Side-chain substitutions in a minibinder against an oxidoreductase dimerisation domain

A binder for this site has to cover nonpolar side chains on a set of β-strands while also accommodating the charged residues and exposed backbone around them. The target is a bacterial pyridine nucleotide-disulphide oxidoreductase dimerisation domain-containing protein, and the binder is a 64-residue minibinder that meets it with two helices and an N-terminal loop. All structures and binding outcomes described here are computed, not measured.

Target sequence: MRYDFIPTAVFTDPSIGTVGYSEAQAREEFGEVAVYRSAFRPLKHTLSGSTERALVKLVVDTASDRVVGLHIVGQDAGEIVQGFAVAIKAGATKAVFDSTIGIHPTLAEEIVTLRNPVASPASALDI

Starting binder sequence: HPPLTNAQEVRILQRQRRIVQRQIRAERDGGAKRRLEAKLEFIEEAIPFLQVEDAQDRAARREQ

In silico complex, binder last:
Amino acid sequence: MRYDFIPTAVFTDPSIGTVGYSEAQAREEFGEVAVYRSAFRPLKHTLSGSTERALVKLVVDTASDRVVGLHIVGQDAGEIVQGFAVAIKAGATKAVFDSTIGIHPTLAEEIVTLRNPVASPASALDI
Amino acid sequence: HPPLTNAQEVRILQRQRRIVQRQIRAERDGGAKRRLEAKLEFIEEAIPFLQVEDAQDRAARREQ
């Protein structure tokens, strides 16, 4: 039974949205995973002078290339995750994400423009 | 809605971490519990990442 693709959100500001596996859960279930993560200042916030940042994370099962997790901190995270949950439930691969043209400027376009997997969780905290 | 500093964002995530931790302890359904655990893992990852970026972001704002 697959409960891991039920999208959830916390409606704070910034919002938190999640669907699918965490990195740890995906490693437990699938073994080798690729993690893509980006922190950025969405363009609409930059134009308004805001310093608010967003964080997006994709978890990919490397054996199947399936995106098995999406995690977001940022404005409208729940709305964004809701849309991507359909694609993830349908078995969309990282290749399909990469081939999808992003809508510029949106926060959500970052999710389809991630290209470089992170080396390890420890590397994000080394500095 | 009003813009937040990275410091305010971190405080909001720290509060949500505590709430999610309580929800995990109270949750009896295995599927819902695993979804809460995934959320907690992400929140815990996000907090230190934004803390580092907040300091850099403040420095960049002063240069403007």

Each variant is made from the best design so far and compared with it, and a substitution is carried forward only if it ranks better. Residues belong to the binder unless identified as the target's.

I43K puts a lysine in helix 2, in place of an isoleucine that rests against target I16. For this variant, the predicted affinity declines sharply. No reliable bound arrangement emerges, so the lysine's contacts are unknown. A likely cause is the cost of stripping water from a charged group beside a nonpolar strand residue.

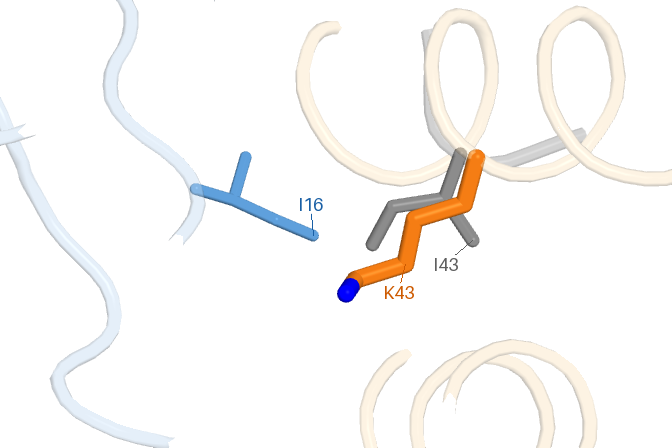
I43K is shown beside target I16, with the old side chain in gray, the new one in orange and the target residue in blue. Only one of the repeated predictions is pictured each time, with dashes for its possible hydrogen bonds; some don't hold up in repeat predictions, and the text doesn't count them.

E41I replaces a helix 2 glutamate that hydrogen-bonds to target S22 and to the backbone of target E23 and A24, despite the nearby negative charge of that E23. The model suggests that E41I greatly hinders recognition of the target. The binder can no longer be placed with confidence. Isoleucine removes the charge repulsion, but its side chain cannot accept hydrogen bonds, which probably matter more.

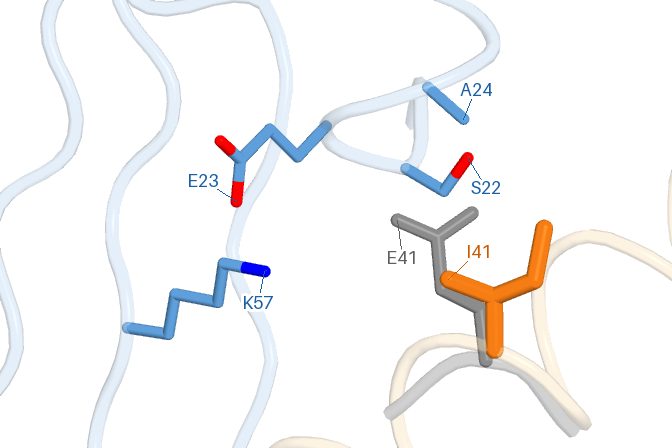
E41I is overlaid on the earlier design's pose, with target S22, E23, A24 and K57.

Q16L changes a helix 1 glutamine lying against target V10, T12 and I16. It has essentially no effect on predicted binding. Leucine touches the same three residues, suggesting that a polar or nonpolar side chain of about this size can fill the space.

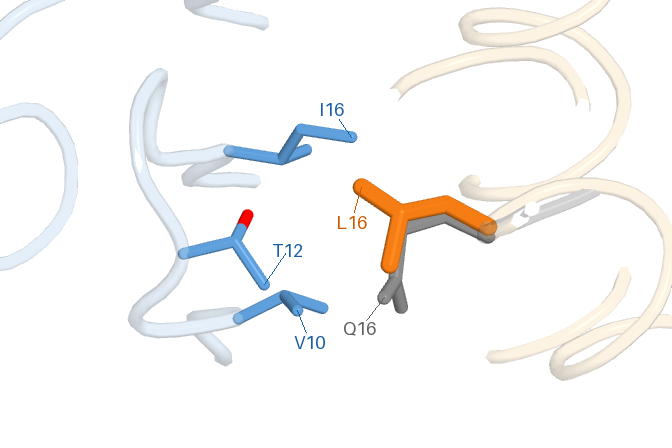
Q16L is shown with target V10, T12 and I16.

F42N removes a helix 2 phenylalanine nestled among target L55, K57, H71, I72 and V73. With this substitution, the complex is expected to form less readily. The modelled pose is too uncertain to assign new contacts, but a small, polar asparagine is unlikely to replace the ring's broad coverage of the strands.

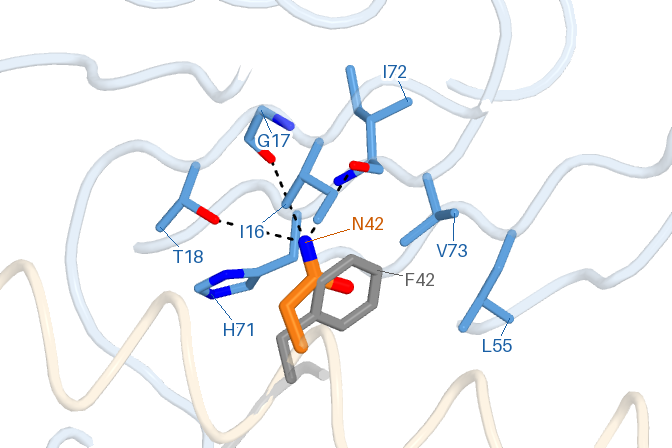
F42N is shown among target I16, T18, L55, H71, I72 and V73.

K39Y exchanges a helix 2 lysine that hydrogen-bonds to target T8 and lies across target V10 and T18. The computed result is no real difference in complex formation. Tyrosine loses the hydrogen bond, keeps the other contacts and reaches target I16, so added packing may offset the lost polar interaction.

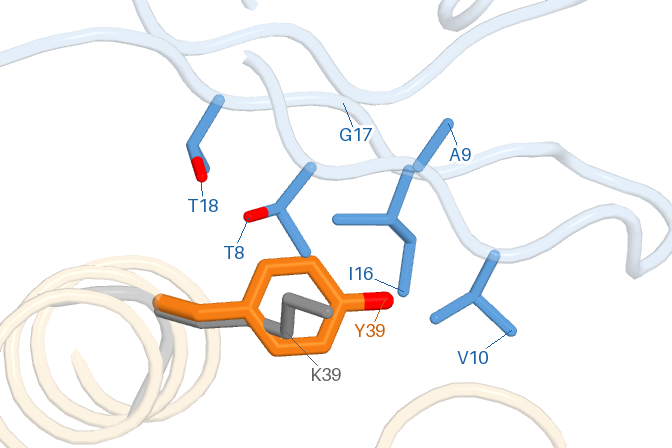
K39Y appears with target T8, V10, I16 and T18.

R61K alters an arginine near the end of helix 2 that only grazes target T51. When it is applied, modelled binding persists largely unchanged. The lysine makes no lasting contact with the target, consistent with a peripheral position that contributes little.

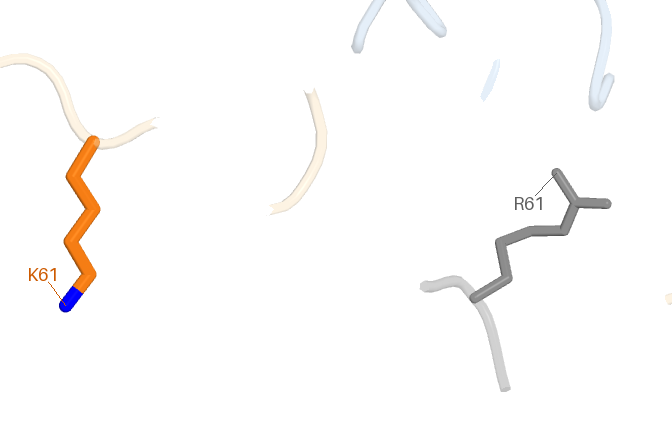
R61K is shown with the old binder overlaid on the new pose and no target residue near enough to draw.

R34A truncates a helix 2 arginine that forms a salt bridge with target E28, leans on target Q25 and makes a backbone hydrogen bond to it. The predicted affinity of this variant holds steady. Only the backbone bond survives. The salt bridge apparently adds little, as is common where water competes for surface charges.

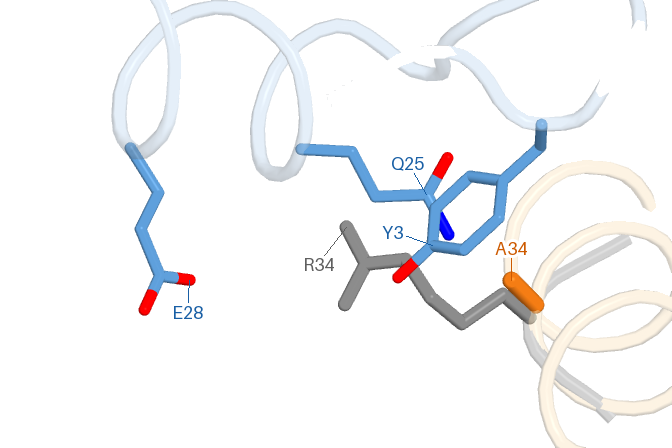
R34A is shown with target Y3, Q25 and E28.

L50F enlarges a helix 2 leucine that scarcely reaches target R53. The model suggests that L50F enhances recognition of the target, and this variant becomes the best design so far. The phenylalanine lies against target R53, A54 and V73, while D57 loses its packing against target T51. The larger ring probably fills space that leucine leaves open, extending the nonpolar contact that L13 and F42 already make around target V73.

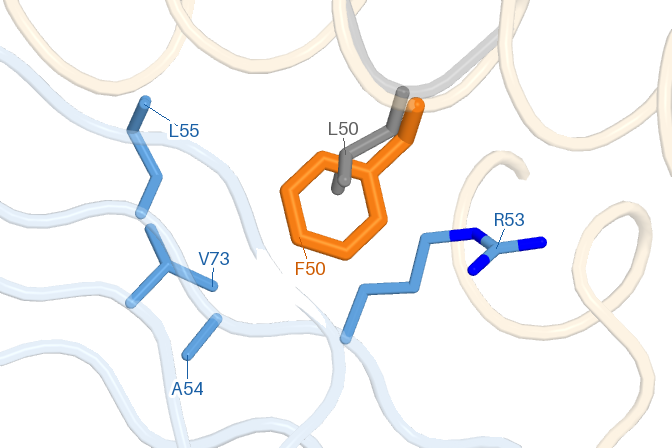
L50F is shown with target R53, A54, L55 and V73.

K39Q, made with F50 in place, neutralises the lysine that contacts target T8, V10 and T18. It has no appreciable effect on computed binding. Glutamine retains only the contact with target T18, which suggests that neither the charge nor the hydrogen bond is essential.

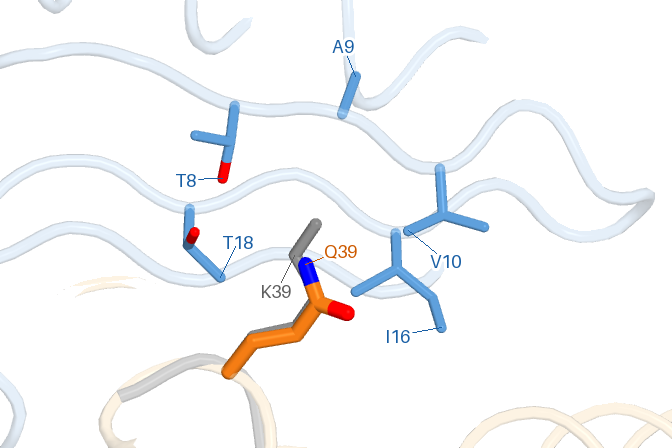
K39Q appears with target T8, V10, I16 and T18.

E53F replaces a helix 2 glutamate that lies alongside target R53 and forms a salt bridge with it. With this change, the complex is predicted to form more readily, and the best design so far now carries L50F+E53F. The ring keeps contact with target R53 and also reaches target A39 and I127. Elsewhere, N6 gains hydrogen bonds to the backbone of target T51 and R53, while K39 lets go of target T8 and V10. Wider nonpolar coverage plausibly outweighs the lost ion pair, although the distant adjustments may contribute.

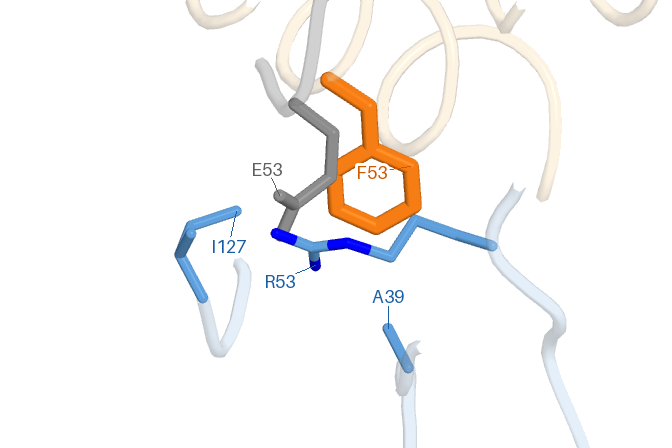
E53F is shown with target A39, R53 and I127.

I12V shortens a helix 1 isoleucine that sits against target loop residues D13 and P14. The predicted consequence for complex formation is neither a gain nor a loss. Valine only brushes target D13 and S15, while P3 and N6 pick up contacts with target H45 and E52, respectively. Either the original packing is minor or these contacts compensate.

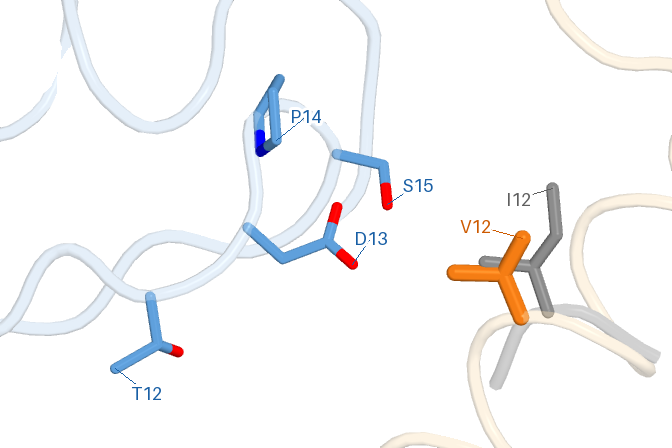
I12V is shown beside target T12, D13, P14 and S15.

K39R changes the helix 2 lysine, which in this design touches only target T18. When it is applied, binding is expected to stay about the same. Arginine hydrogen-bonds to target T8 and meets target V10 instead. Regaining that hydrogen bond seems to matter as little as losing it.

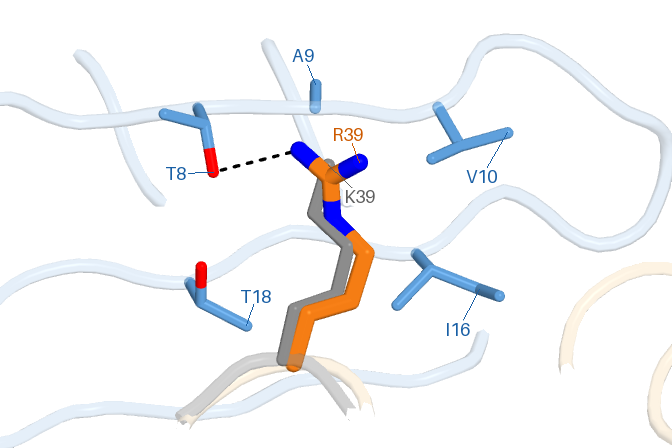
K39R appears with target T8, V10, I16 and T18.

K39L swaps the same lysine, resting on target T18, for a branched hydrocarbon. It leaves predicted binding much as it is. Leucine contacts target I16 as well as target T18. With aromatic, amide, basic and aliphatic replacements all ranking near lysine, position 39 appears to touch the target without demanding a particular chemistry.

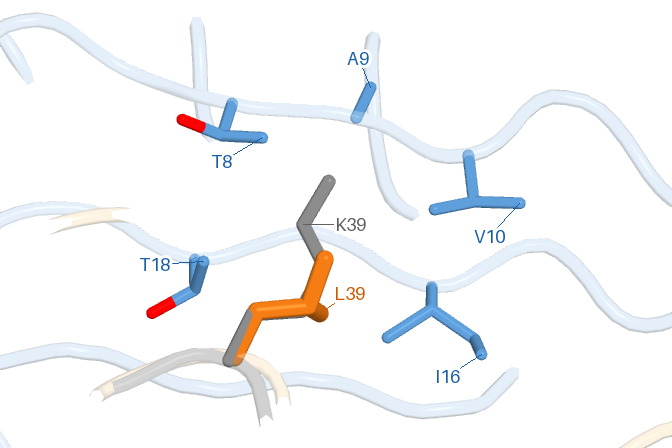
K39L is shown with target T8, V10, I16 and T18.

E41F puts an aromatic ring in place of the glutamate that hydrogen-bonds to target S22 and the backbone of target E23 and A24. With this substitution, the modelled complex forms far less readily. Phenylalanine lies against all three residues but hydrogen-bonds to none. Target E23 and A24 begin a helix, where free backbone NH groups typically favor an acceptor such as a carboxylate. Covering them without supplying a partner is probably costly.

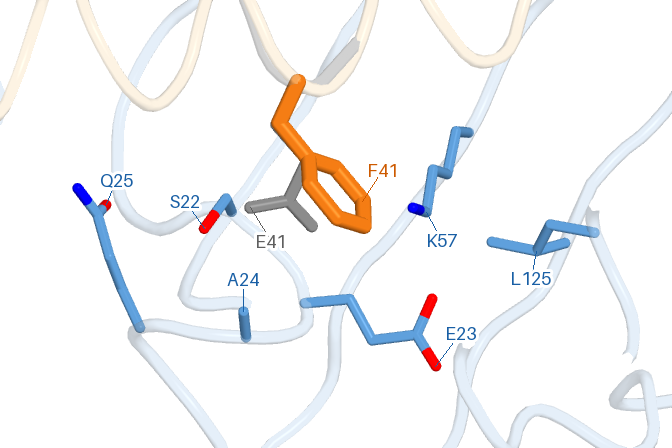
E41F is shown with target S22, E23, A24, Q25, K57 and L125.

E41V replaces that glutamate, bonded to target S22, E23 and A24, with a small branched residue. The computed outcome is a large loss in complex formation. Valine makes no persistent contact with the target. Since small and large nonpolar residues fare similarly here, the missing hydrogen bonds are a likelier explanation than size.

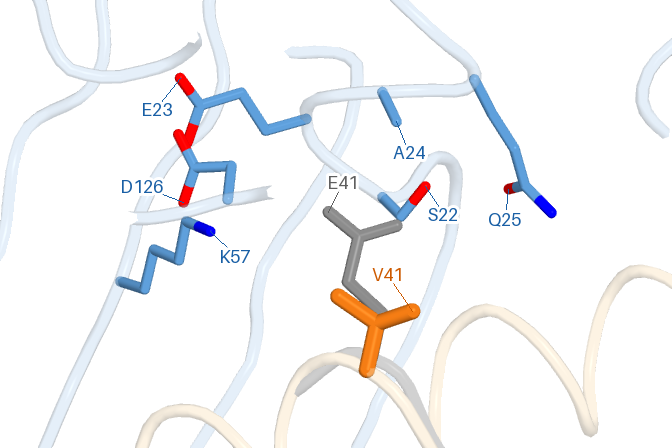
E41V is shown with target S22, E23, A24, Q25, K57 and D126.

L4K changes a leucine in the N-terminal loop that touches target D13 and P14 and makes a backbone hydrogen bond to target E52. When it is applied, predicted binding remains about level. Lysine keeps the backbone bond and gives up the packing, so the side chain here seems to contribute little.

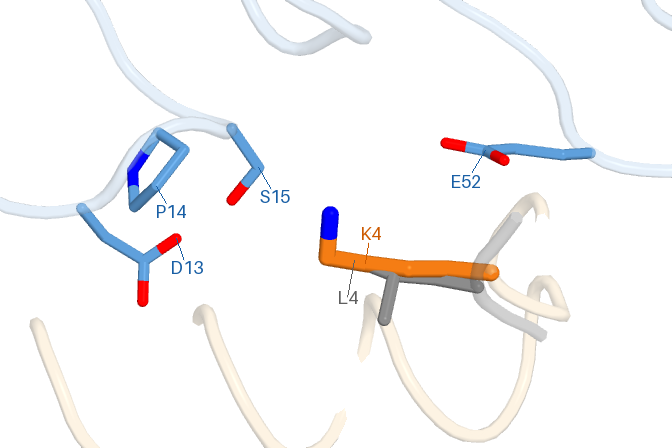
L4K appears with target D13, P14, S15 and E52.

N6A trims an asparagine early in helix 1 that hydrogen-bonds to the backbone of target T51 and R53. For this variant, the predicted affinity improves, and A6 joins F50 and F53 in the best design so far. Alanine rests against target R53. E9 gains a salt bridge with that arginine and is no longer close to the like charge of target E52, while the backbone hydrogen bond of L4 moves from target E52 to target R53. The smaller residue may let this target loop settle into a better electrostatic match with the binder.

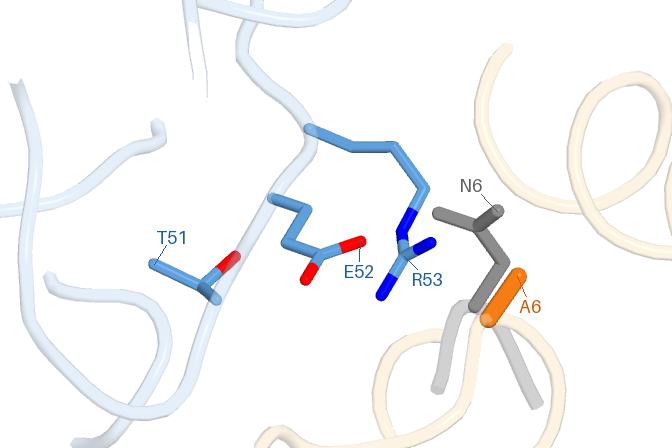
N6A is shown with target T51, E52 and R53.

F49E introduces a carboxylate in helix 2, where phenylalanine contacts target R37, A39, L55 and I127. The model suggests that F49E does not appreciably affect recognition of the target. Glutamate stays against target A39 and L55 and forms a salt bridge with target R37, which may compensate for the lost ring.

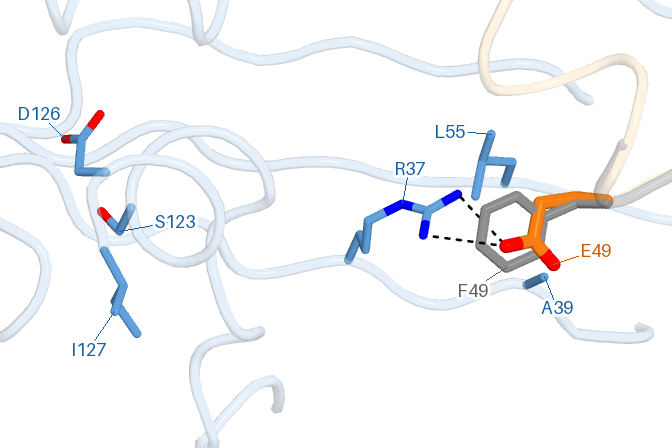
F49E is shown with target R37, A39, L55 and I127.

The best design overall is N6A+L50F+E53F. Its predicted binding ranks far above that of the starting binder, and its interface is modelled with confidence.

Final binder sequence: HPPLTAAQEVRILQRQRRIVQRQIRAERDGGAKRRLEAKLEFIEEAIPFFQVFDAQDRAARREQ

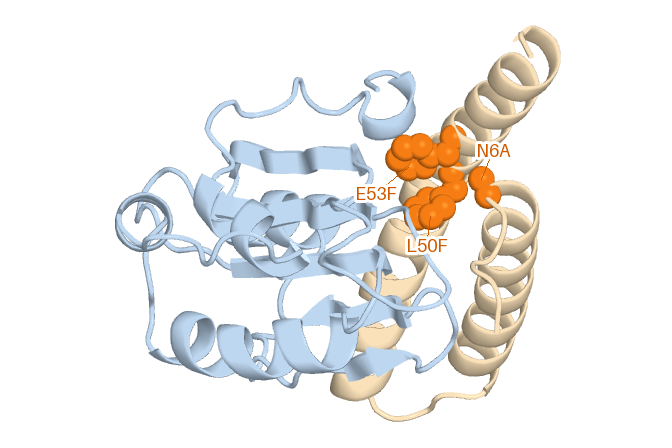
The whole final complex is shown with the target in pale blue, the binder in pale orange and the side chains of N6A+L50F+E53F as orange spheres.

The predictions favor a binder that combines a nonpolar face on helix 2 with a specific polar anchor. That face includes F42 on the strand surface around target L55 and V73, and I43 against target I16. Phenylalanines at positions 50 and 53 extend it around target R53 and onto target A54 and A39. The anchor is E41, which hydrogen-bonds to target S22 and the start of the adjoining helix. In helix 1, alanine is favored over asparagine at position 6, where it accompanies a salt bridge between E9 and target R53.

Positions 4, 12, 16, 34, 39, 49 and 61 tolerate the individual substitutions examined, with no predicted gain. The changes to avoid, according to the predictions, are a positive charge at position 43, a small polar residue at position 42, and a nonpolar side chain, large or small, in place of the carboxylate at position 41.